# Mutations in a minibinder against a Marinicaulis rhodanese-like protein

The target is a rhodanese-like domain-containing protein from Marinicaulis.

Target sequence: MDIEIADQAKSRVIDLDPEKVSTLLTKNACLLIDVRETGEFEAERIPGAMLLPLSEFDPKSVPFEGRRRIISHCGTGKRSHNAASRSLSTANDDVSHLTGGLRAWKEAGLETISFDPETGKWRQAPYR

Starting binder sequence: QLEKLFKEMMKHIDSLKEKQRKRFKKEKKRFKSMPEDLKQSTIQRFAFHLQNNPKGRKYWNKLQ

Structure prediction before any mutation:
């Protein structure tokens, strides 16, 4: 039974955990979009993610019709849920986001690329 | 190589929305010093915004 008002957002934001997103990245089966600001992305990022800050985010710029699943993420999941929600009508389908964001990713022991100001170099390592 | 591609894309920056244009102009100043994965992300982000516009998409396809 479909109530028109209750079903206007038939598409919904799909929560994905870090292990599922990691698997999709390894298979080259998703496009992981980091919606944090440029400085946050440069300081520490998930390998393979691309930056599209929420502050310049336009769902029409995102290739929802492409072959790879679009997954948004941010620091804790709030901004990426917002980006995914704003994208539902443009995608005309469910939109996925990484629940818990970079924090959950790191707590799962998965790798990030981070800048080490002591050495002036980038490193890719599990979070400690 | 990515620097050359970015320079070519910048020729079409007027097809982007103003906030996007301002940010890419700012990033142009430091693009050469970015690590390769940041350069690639910047190029891909620029391309996504170009593809959101028929004129920009035409030029992007020509560059490929």
């Amino acid at each position: 039974m479909d109530i028109e008002i209750a079903d206007q957002a038939k598409s919904r934001v799909i929560d994905l955990d870090p292990e599922k997103v990691s698997t999709l990245l390894t298979k080259n089966a998703c496009l992981l979009i980091d919606v944090r600001e440029t400085g946050e992305f440069e300081a520490e990022r998930i390998p393979g993610a691309m930056l599209l800050p929420l502050s310049e985010f336009d769902p029409k710029s995102v290739p929802f019709e492409g072959r790879r699943r679009i997954i948004s993420h941010c620091g804790t999941g709030k901004r990426s849920h917002n980006a995914a929600s704003r994208s539902l009508s443009t995608a005309n389908d469910d939109v996925s986001h990484l629940t818990g964001g970079l924090r959950a990713w790191k707590e799962a022991g998965l790798e990030t690329i981070s800048f080490d100001p002591e050495t002036g170099k980038w490193r890719q390592a599990p979070y400690r | 190589q990515l620097e050359k591609l970015f320079k070519e894309m910048m020729k079409h920056i007027d097809s982007l929305k103003e906030k996007q244009r301002k940010r890419f102009k700012k990033e142009k100043k430091r693009f050469k010093s970015m690590p390769e994965d940041l350069k690639q992300s910047t190029i891909q982000r620029f391309a996504f915004h170009l593809q959101n516009n028929p004129k920009g998409r035409k030029y992007w396809n020509k560059l490929q």

All structures and binding outcomes described here are computational predictions, and none comes from an experiment.

## Step 1: P35A/D37N/R45L

The predicted effect of P35A/D37N/R45L on binding, judged against the starting design, is a large reduction. Originally, binder loop residue P35 rests on target W122. In helix 3, binder D37 forms a salt bridge with target R45, while the binder's own R45 pairs with target E56 and lies against L51 and L52. The variant cannot be placed reliably. Lost charge pairing is a plausible cause, but the mutations are not separated. The starting design remains the current lead.

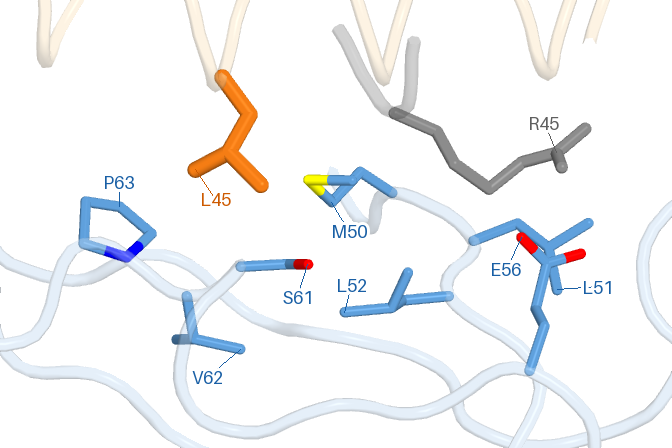
R45L overlaid on the earlier pose near target L51, L52 and E56, with the old side chain gray, the new one orange and target residues blue. Only one of the repeated predictions is pictured each time, with dashes for its possible hydrogen bonds; the text counts only contacts that most of the models share.

## Step 2: R30H/R45K/F48Y

Predicted affinity after R30H/R45K/F48Y is reduced. In binder helix 2, H30 loses the salt bridge that arginine makes with target E42. Binder K45 keeps its charge but only grazes target M50, L51 and E56. Binder Y48 gives up target L31 and P63, gaining L52 and backbone hydrogen bonds at E56 and D58. These gains may not repay the lost salt bridges, and the set is discarded.

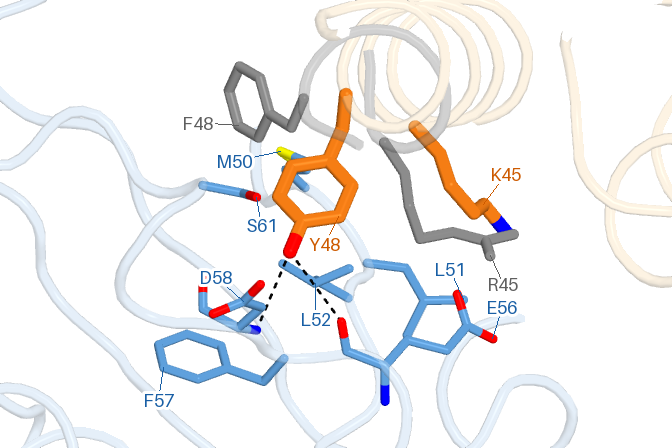
F48Y and R45K with target M50, L51, L52, E56, D58 and S61.

## Step 3: K19A/F24L/N52Q

K19A/F24L/N52Q, compared with the current lead, produces tighter predicted binding. In binder helix 2, A19 loses lysine's hydrogen bond to the target S55 backbone, and position 24 has no stable target contact with either side chain. In helix 3, Q52 lies against target D58 and S61 without asparagine's hydrogen bonds. Binder F48 also trades target M50 for I33. These contacts do not explain the gain, but all three mutations are carried forward.

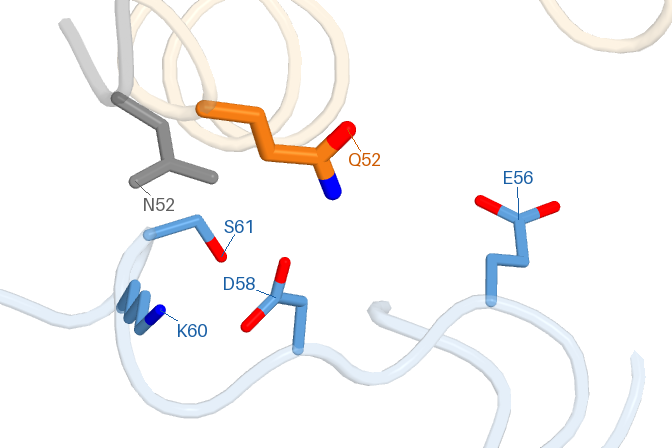
N52Q beside target E56, D58, K60 and S61.

## Step 4: P35R/D37G

The modelled effect of P35R/D37G is a large reduction in binding. The mutations remove the proline on target W122 and the aspartate paired with target R45, and no dependable bound arrangement emerges. An added positive charge near target R45, or a glycine that loosens helix 3, could contribute. Neither mutation is kept.

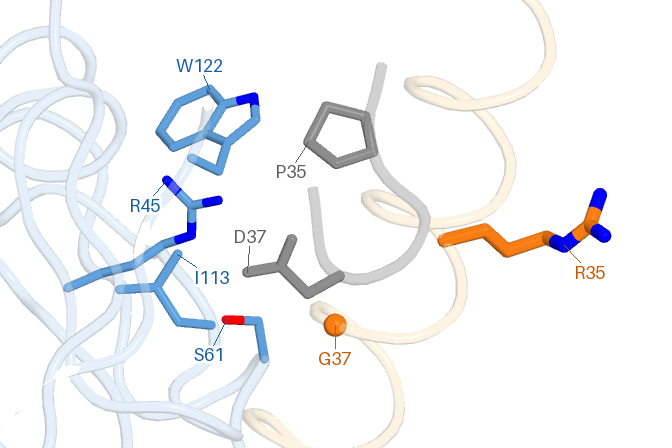
P35R and D37G overlaid on the earlier pose near target R45, I113 and W122.

## Step 5: K17P/F48M

Computed affinity after K17P/F48M is improved. Binder loop position 17 has no persistent target contact in the current lead or the variant. At binder position 48, phenylalanine touches target L31, I33, L52 and S61, whereas methionine touches M50, L52, S61 and P63. Elsewhere, binder R45 gains target L52, binder W60 reaches target L31, and binder Q51 hydrogen-bonds to the target S61 backbone. Flexible methionine may fit this largely nonpolar patch better, although proline could also help by stiffening the loop. Both mutations enter the current lead.

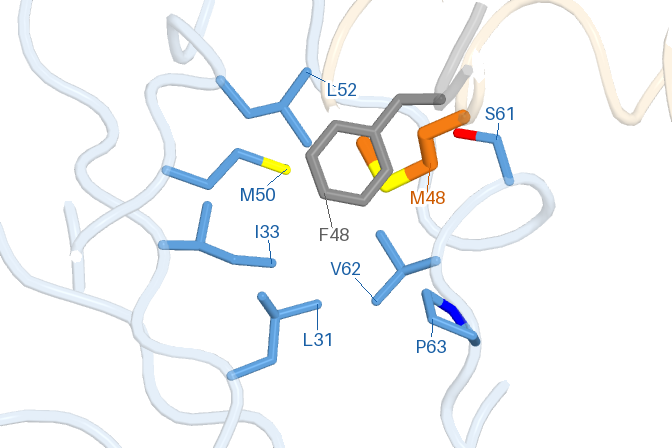
F48M among target L31, I33, M50, L52, S61 and P63.

## Step 6: Q20L

Q20L yields predicted binding about equivalent to that of the current lead. In binder helix 2, leucine lies against target E56 as glutamine does, suggesting that the amide adds little. Target L52 gains contact with binder H49 but loses binder R45 and M48, and binder E27 approaches the like-charged target E42. The mutation is not adopted.

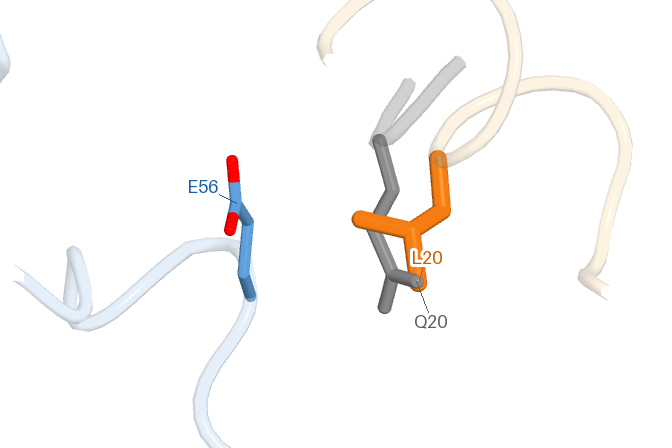
Q20L beside target E56.

## Step 7: L38V/S41G/Q51M

The expected effect of L38V/S41G/Q51M, all in helix 3, is a large loss of binding. Binder L38 spans target F41, E42 and R45, of which the shorter valine retains only R45. Binder G41 loses serine's contact with target F41 and its hydrogen bond to the L51 backbone. Binder M51 touches target P63, but its side chain cannot replace the hydrogen bond to the S61 backbone. Poorer packing and lost hydrogen bonds may both matter, and the current lead stands.

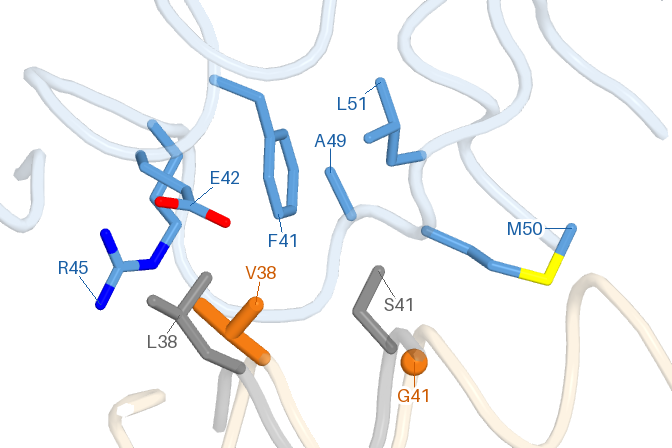
L38V and S41G with target F41, E42, R45, M50 and L51.

## Step 8: Q52N

Predicted affinity after Q52N is essentially unchanged. Binder Q52 rests against target S61, while the restored asparagine only brushes K60 and S61. This reversion suggests that the gain in step 3 owes more to K19A, F24L or both, although the surrounding sequence now differs. Q52 is retained.

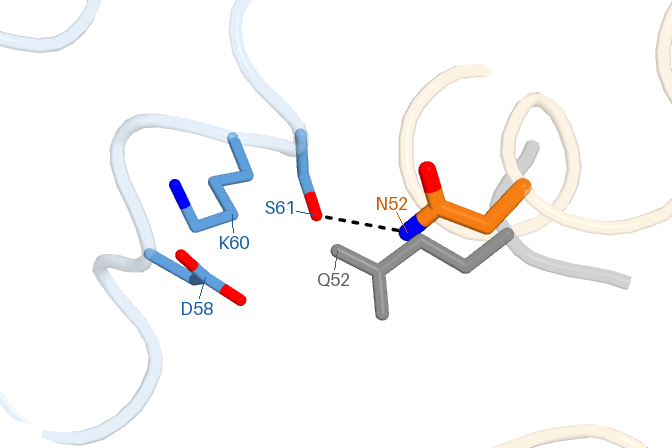
Q52N near target D58, K60 and S61.

## Step 9: Q20Y

Q20Y, set against the current lead, produces much looser modelled binding. Glutamine sits against target E56, which tyrosine scarcely contacts. Binder R45 and M48 both lose target L52, and binder Q51 loses its hydrogen bond to the target S61 backbone. The bulky ring may shift the binder enough to disturb helix 3, and it is not kept.

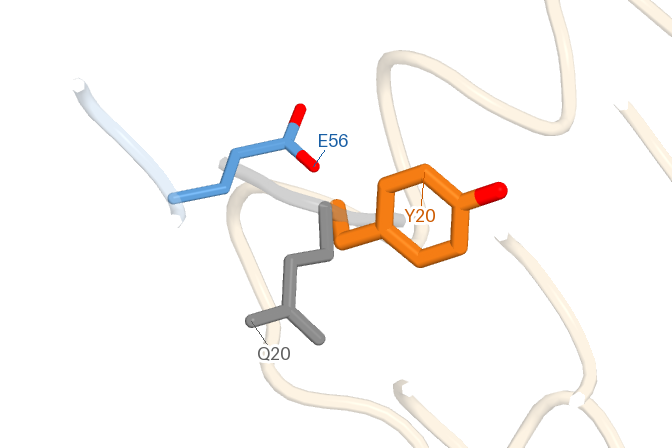
Q20Y beside target E56.

## Step 10: R23W/D37Y

The computed effect of R23W/D37Y is a reduction in binding. In helix 2, binder R23 forms salt bridges with target E37 and E56, hydrogen-bonds to S55 and touches P53; tryptophan keeps none of this. Binder Y37 lies against target F41, R45 and W122 but lacks aspartate's salt bridge to target R45. Aromatic surface appears a poor substitute for these charge pairs, though the cost of each mutation is unknown. Both are dropped.

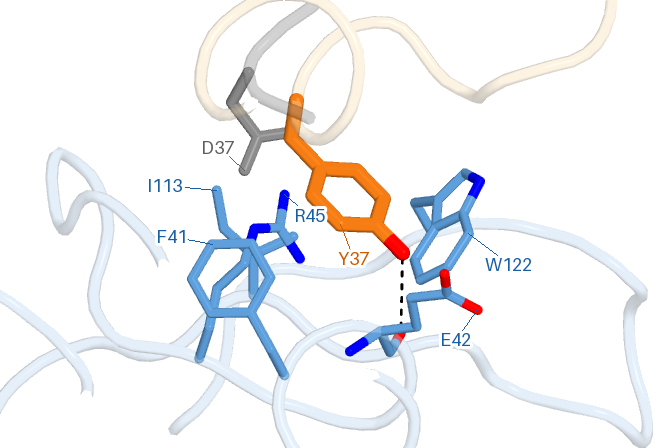
D37Y with target F41, R45, I113 and W122.

## Step 11: E27L

Expected affinity after E27L is reduced. Binder E27, in helix 2, only skims target T38, and leucine makes no lasting contact. Binder R45 loses target L52, while binder Q20 gains a hydrogen bond to target E56. These small shifts offer no clear explanation, and E27 stays.

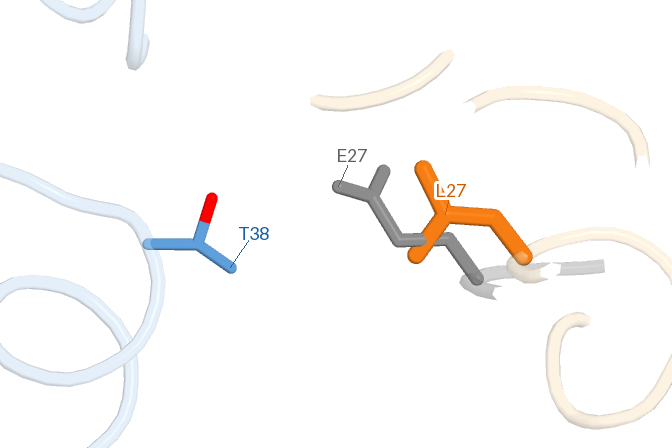
E27L near target T38.

## Step 12: Q20D

Q20D produces tighter predicted binding than the current lead. Aspartate gives up glutamine's contact with target E56. Binder R23 also loses its close packing on target E56, and binder Q64 its hydrogen bond to target R68, so no new contact accounts for the gain. A short side chain may avoid crowding, or aspartate may stabilize the start of helix 2. The mutation is carried forward.

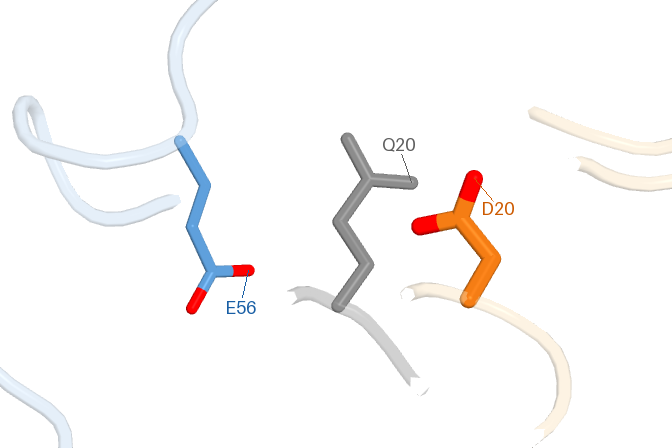
Q20D beside target E56.

## Step 13: K26E/S33N/Q44E

The predicted effect of K26E/S33N/Q44E is a reduction in binding. Binder positions 26 and 33, in helix 2, have no stable target contact before or after. In helix 3, E44 stays on target M50 and turns glutamine's hydrogen bond with target R68 into a salt bridge. That looks favorable, so the contacts leave the loss unexplained. The current lead is unchanged.

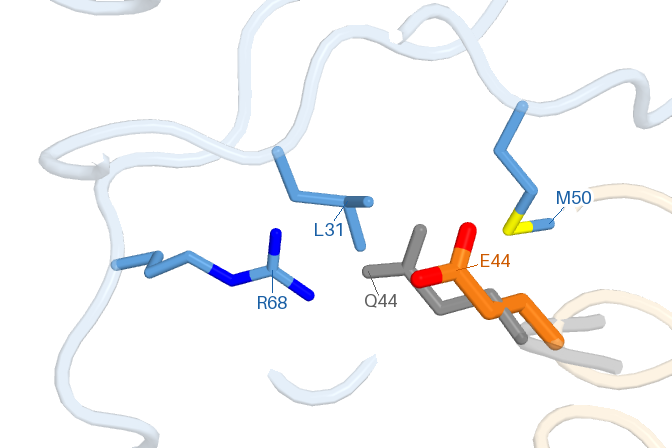
Q44E with target L31, M50 and R68.

## Step 14: L2K/Q44E

Modelled affinity after L2K/Q44E is about the same. Binder position 2, in helix 1, does not engage the target in either form. Binder E44 again touches target M50, this time without pairing with R68, and binder R45 moves from target M50 to L51 and T38. Unless L2K masks a cost, Q44E seems roughly neutral, which points to K26E or S33N in step 13. Neither L2K nor Q44E is adopted.

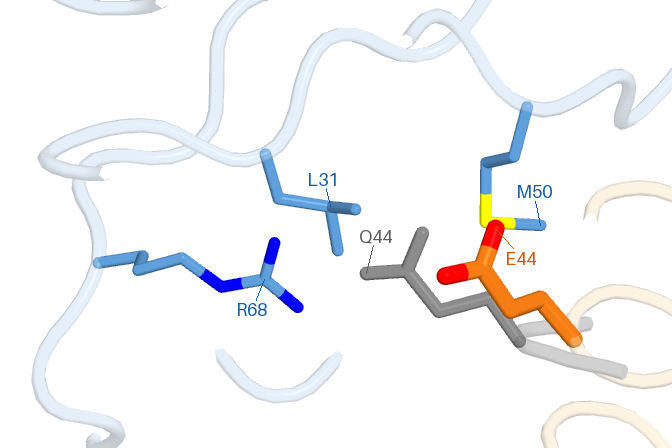
Q44E near target L31, M50 and R68.

## Step 15: E27D/H49F

E27D/H49F, relative to the current lead, gives looser computed binding. Neither acid at binder position 27 holds a target contact. In helix 3, F49 settles against target L52 and S61, which histidine only grazes. However, binder M48 loses target L52, and binder R45 loses its salt bridge with target E56 while gaining a hydrogen bond to the L51 backbone. The phenyl ring may displace its neighbors, and the pair is discarded.

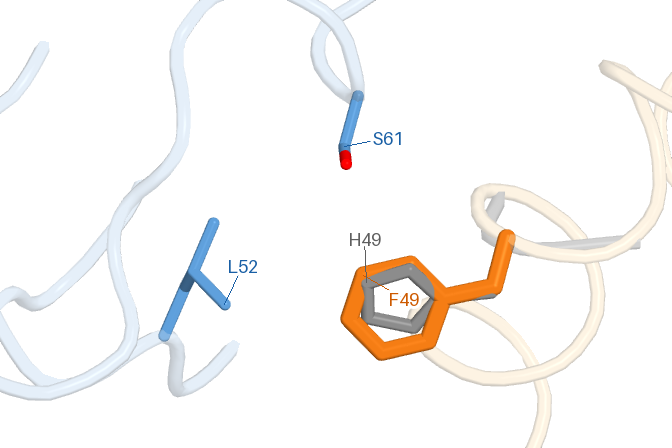
H49F with target L52 and S61.

## Step 16: H49F

The predicted effect of H49F alone is a large reduction in binding. Phenylalanine here contacts only target S61. Binder M48 again loses target L52, and binder Q51 loses its hydrogen bond to the target S61 backbone. H49F is thus enough to cause a loss, perhaps because a larger, nonpolar ring unsettles this part of helix 3. Why the loss is milder alongside E27D is unclear. H49 is retained.

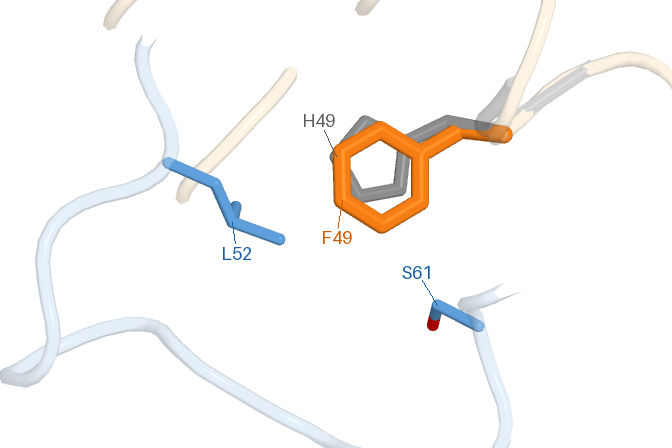
H49F beside target L52 and S61.

## Step 17: D20E/Q44E

Computed affinity after D20E/Q44E is reduced. Binder D20 makes no lasting target contact, but the longer glutamate brings its negative charge close to target E56. Binder E44 keeps target M50 and forms a salt bridge with R68. Given step 14, repulsion at position 20 is the likelier cause, although D20E is not tested alone. Both mutations are dropped.

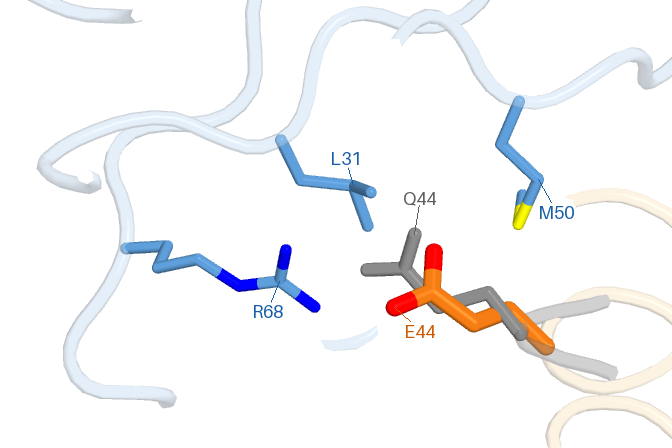
Q44E alongside target L31, M50 and R68.

## Step 18: L38F/S41I

L38F/S41I produces far looser predicted binding than the current lead. Beforehand, binder L38 fits against target F41, E42 and R45, and binder S41 touches target F41 and hydrogen-bonds to the L51 backbone. The variant has no trustworthy placement. Both replacements are bulkier and isoleucine lacks a hydroxyl, so crowding and a lost hydrogen bond are plausible causes. Neither is kept.

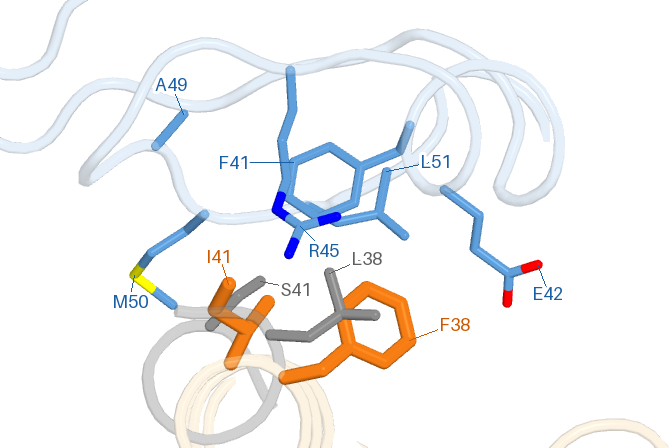
L38F and S41I with target F41, E42, R45, M50 and L51.

## Final design

The best design carries K17P/K19A/Q20D/F24L/F48M/N52Q. It is predicted to bind far better than the starting design, with a confidently modelled interface.

Final binder sequence: QLEKLFKEMMKHIDSLPEADRKRLKKEKKRFKSMPEDLKQSTIQRFAMHLQQNPKGRKYWNKLQ

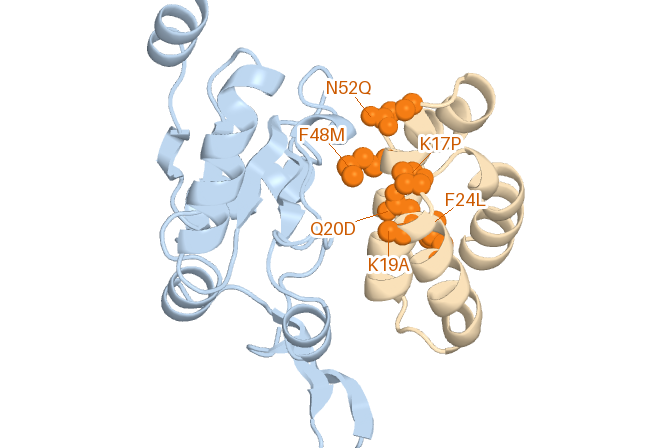
The final complex, with the target pale blue, the binder pale orange and side chains that differ from the start as orange spheres.

## What the predictions favor

Binder helix 3 carries most of the interface. The predictions favor leucine at 38 against target F41, E42 and R45, and serine at 41 to bond with the target L51 backbone. Methionine at 48, introduced together with P17, suits the patch formed by target M50, L52, S61 and P63. Binder Q44 and Q51 supply hydrogen bonds to target R68 and the S61 backbone, respectively. Outside this helix, binder P35 rests on target W122, and binder W60 covers target L31 and P63.

Complementary charges surround this packing: binder R23 and R45 with target E56, binder R30 with target E42, and binder D37 with target R45. Every variant that replaces one of these binder residues has weaker predicted binding, though always with other mutations present. At binder position 20, the predictions prefer a short aspartate that stays clear of target E56.

The clearest things to avoid in the binder are tyrosine at 20, phenylalanine at 49 and, less severely, leucine at 27, each tested alone. Combined mutations also argue against glutamate at 20, replacing P35 and D37 together, and either shrinking or enlarging the pair at 38 and 41.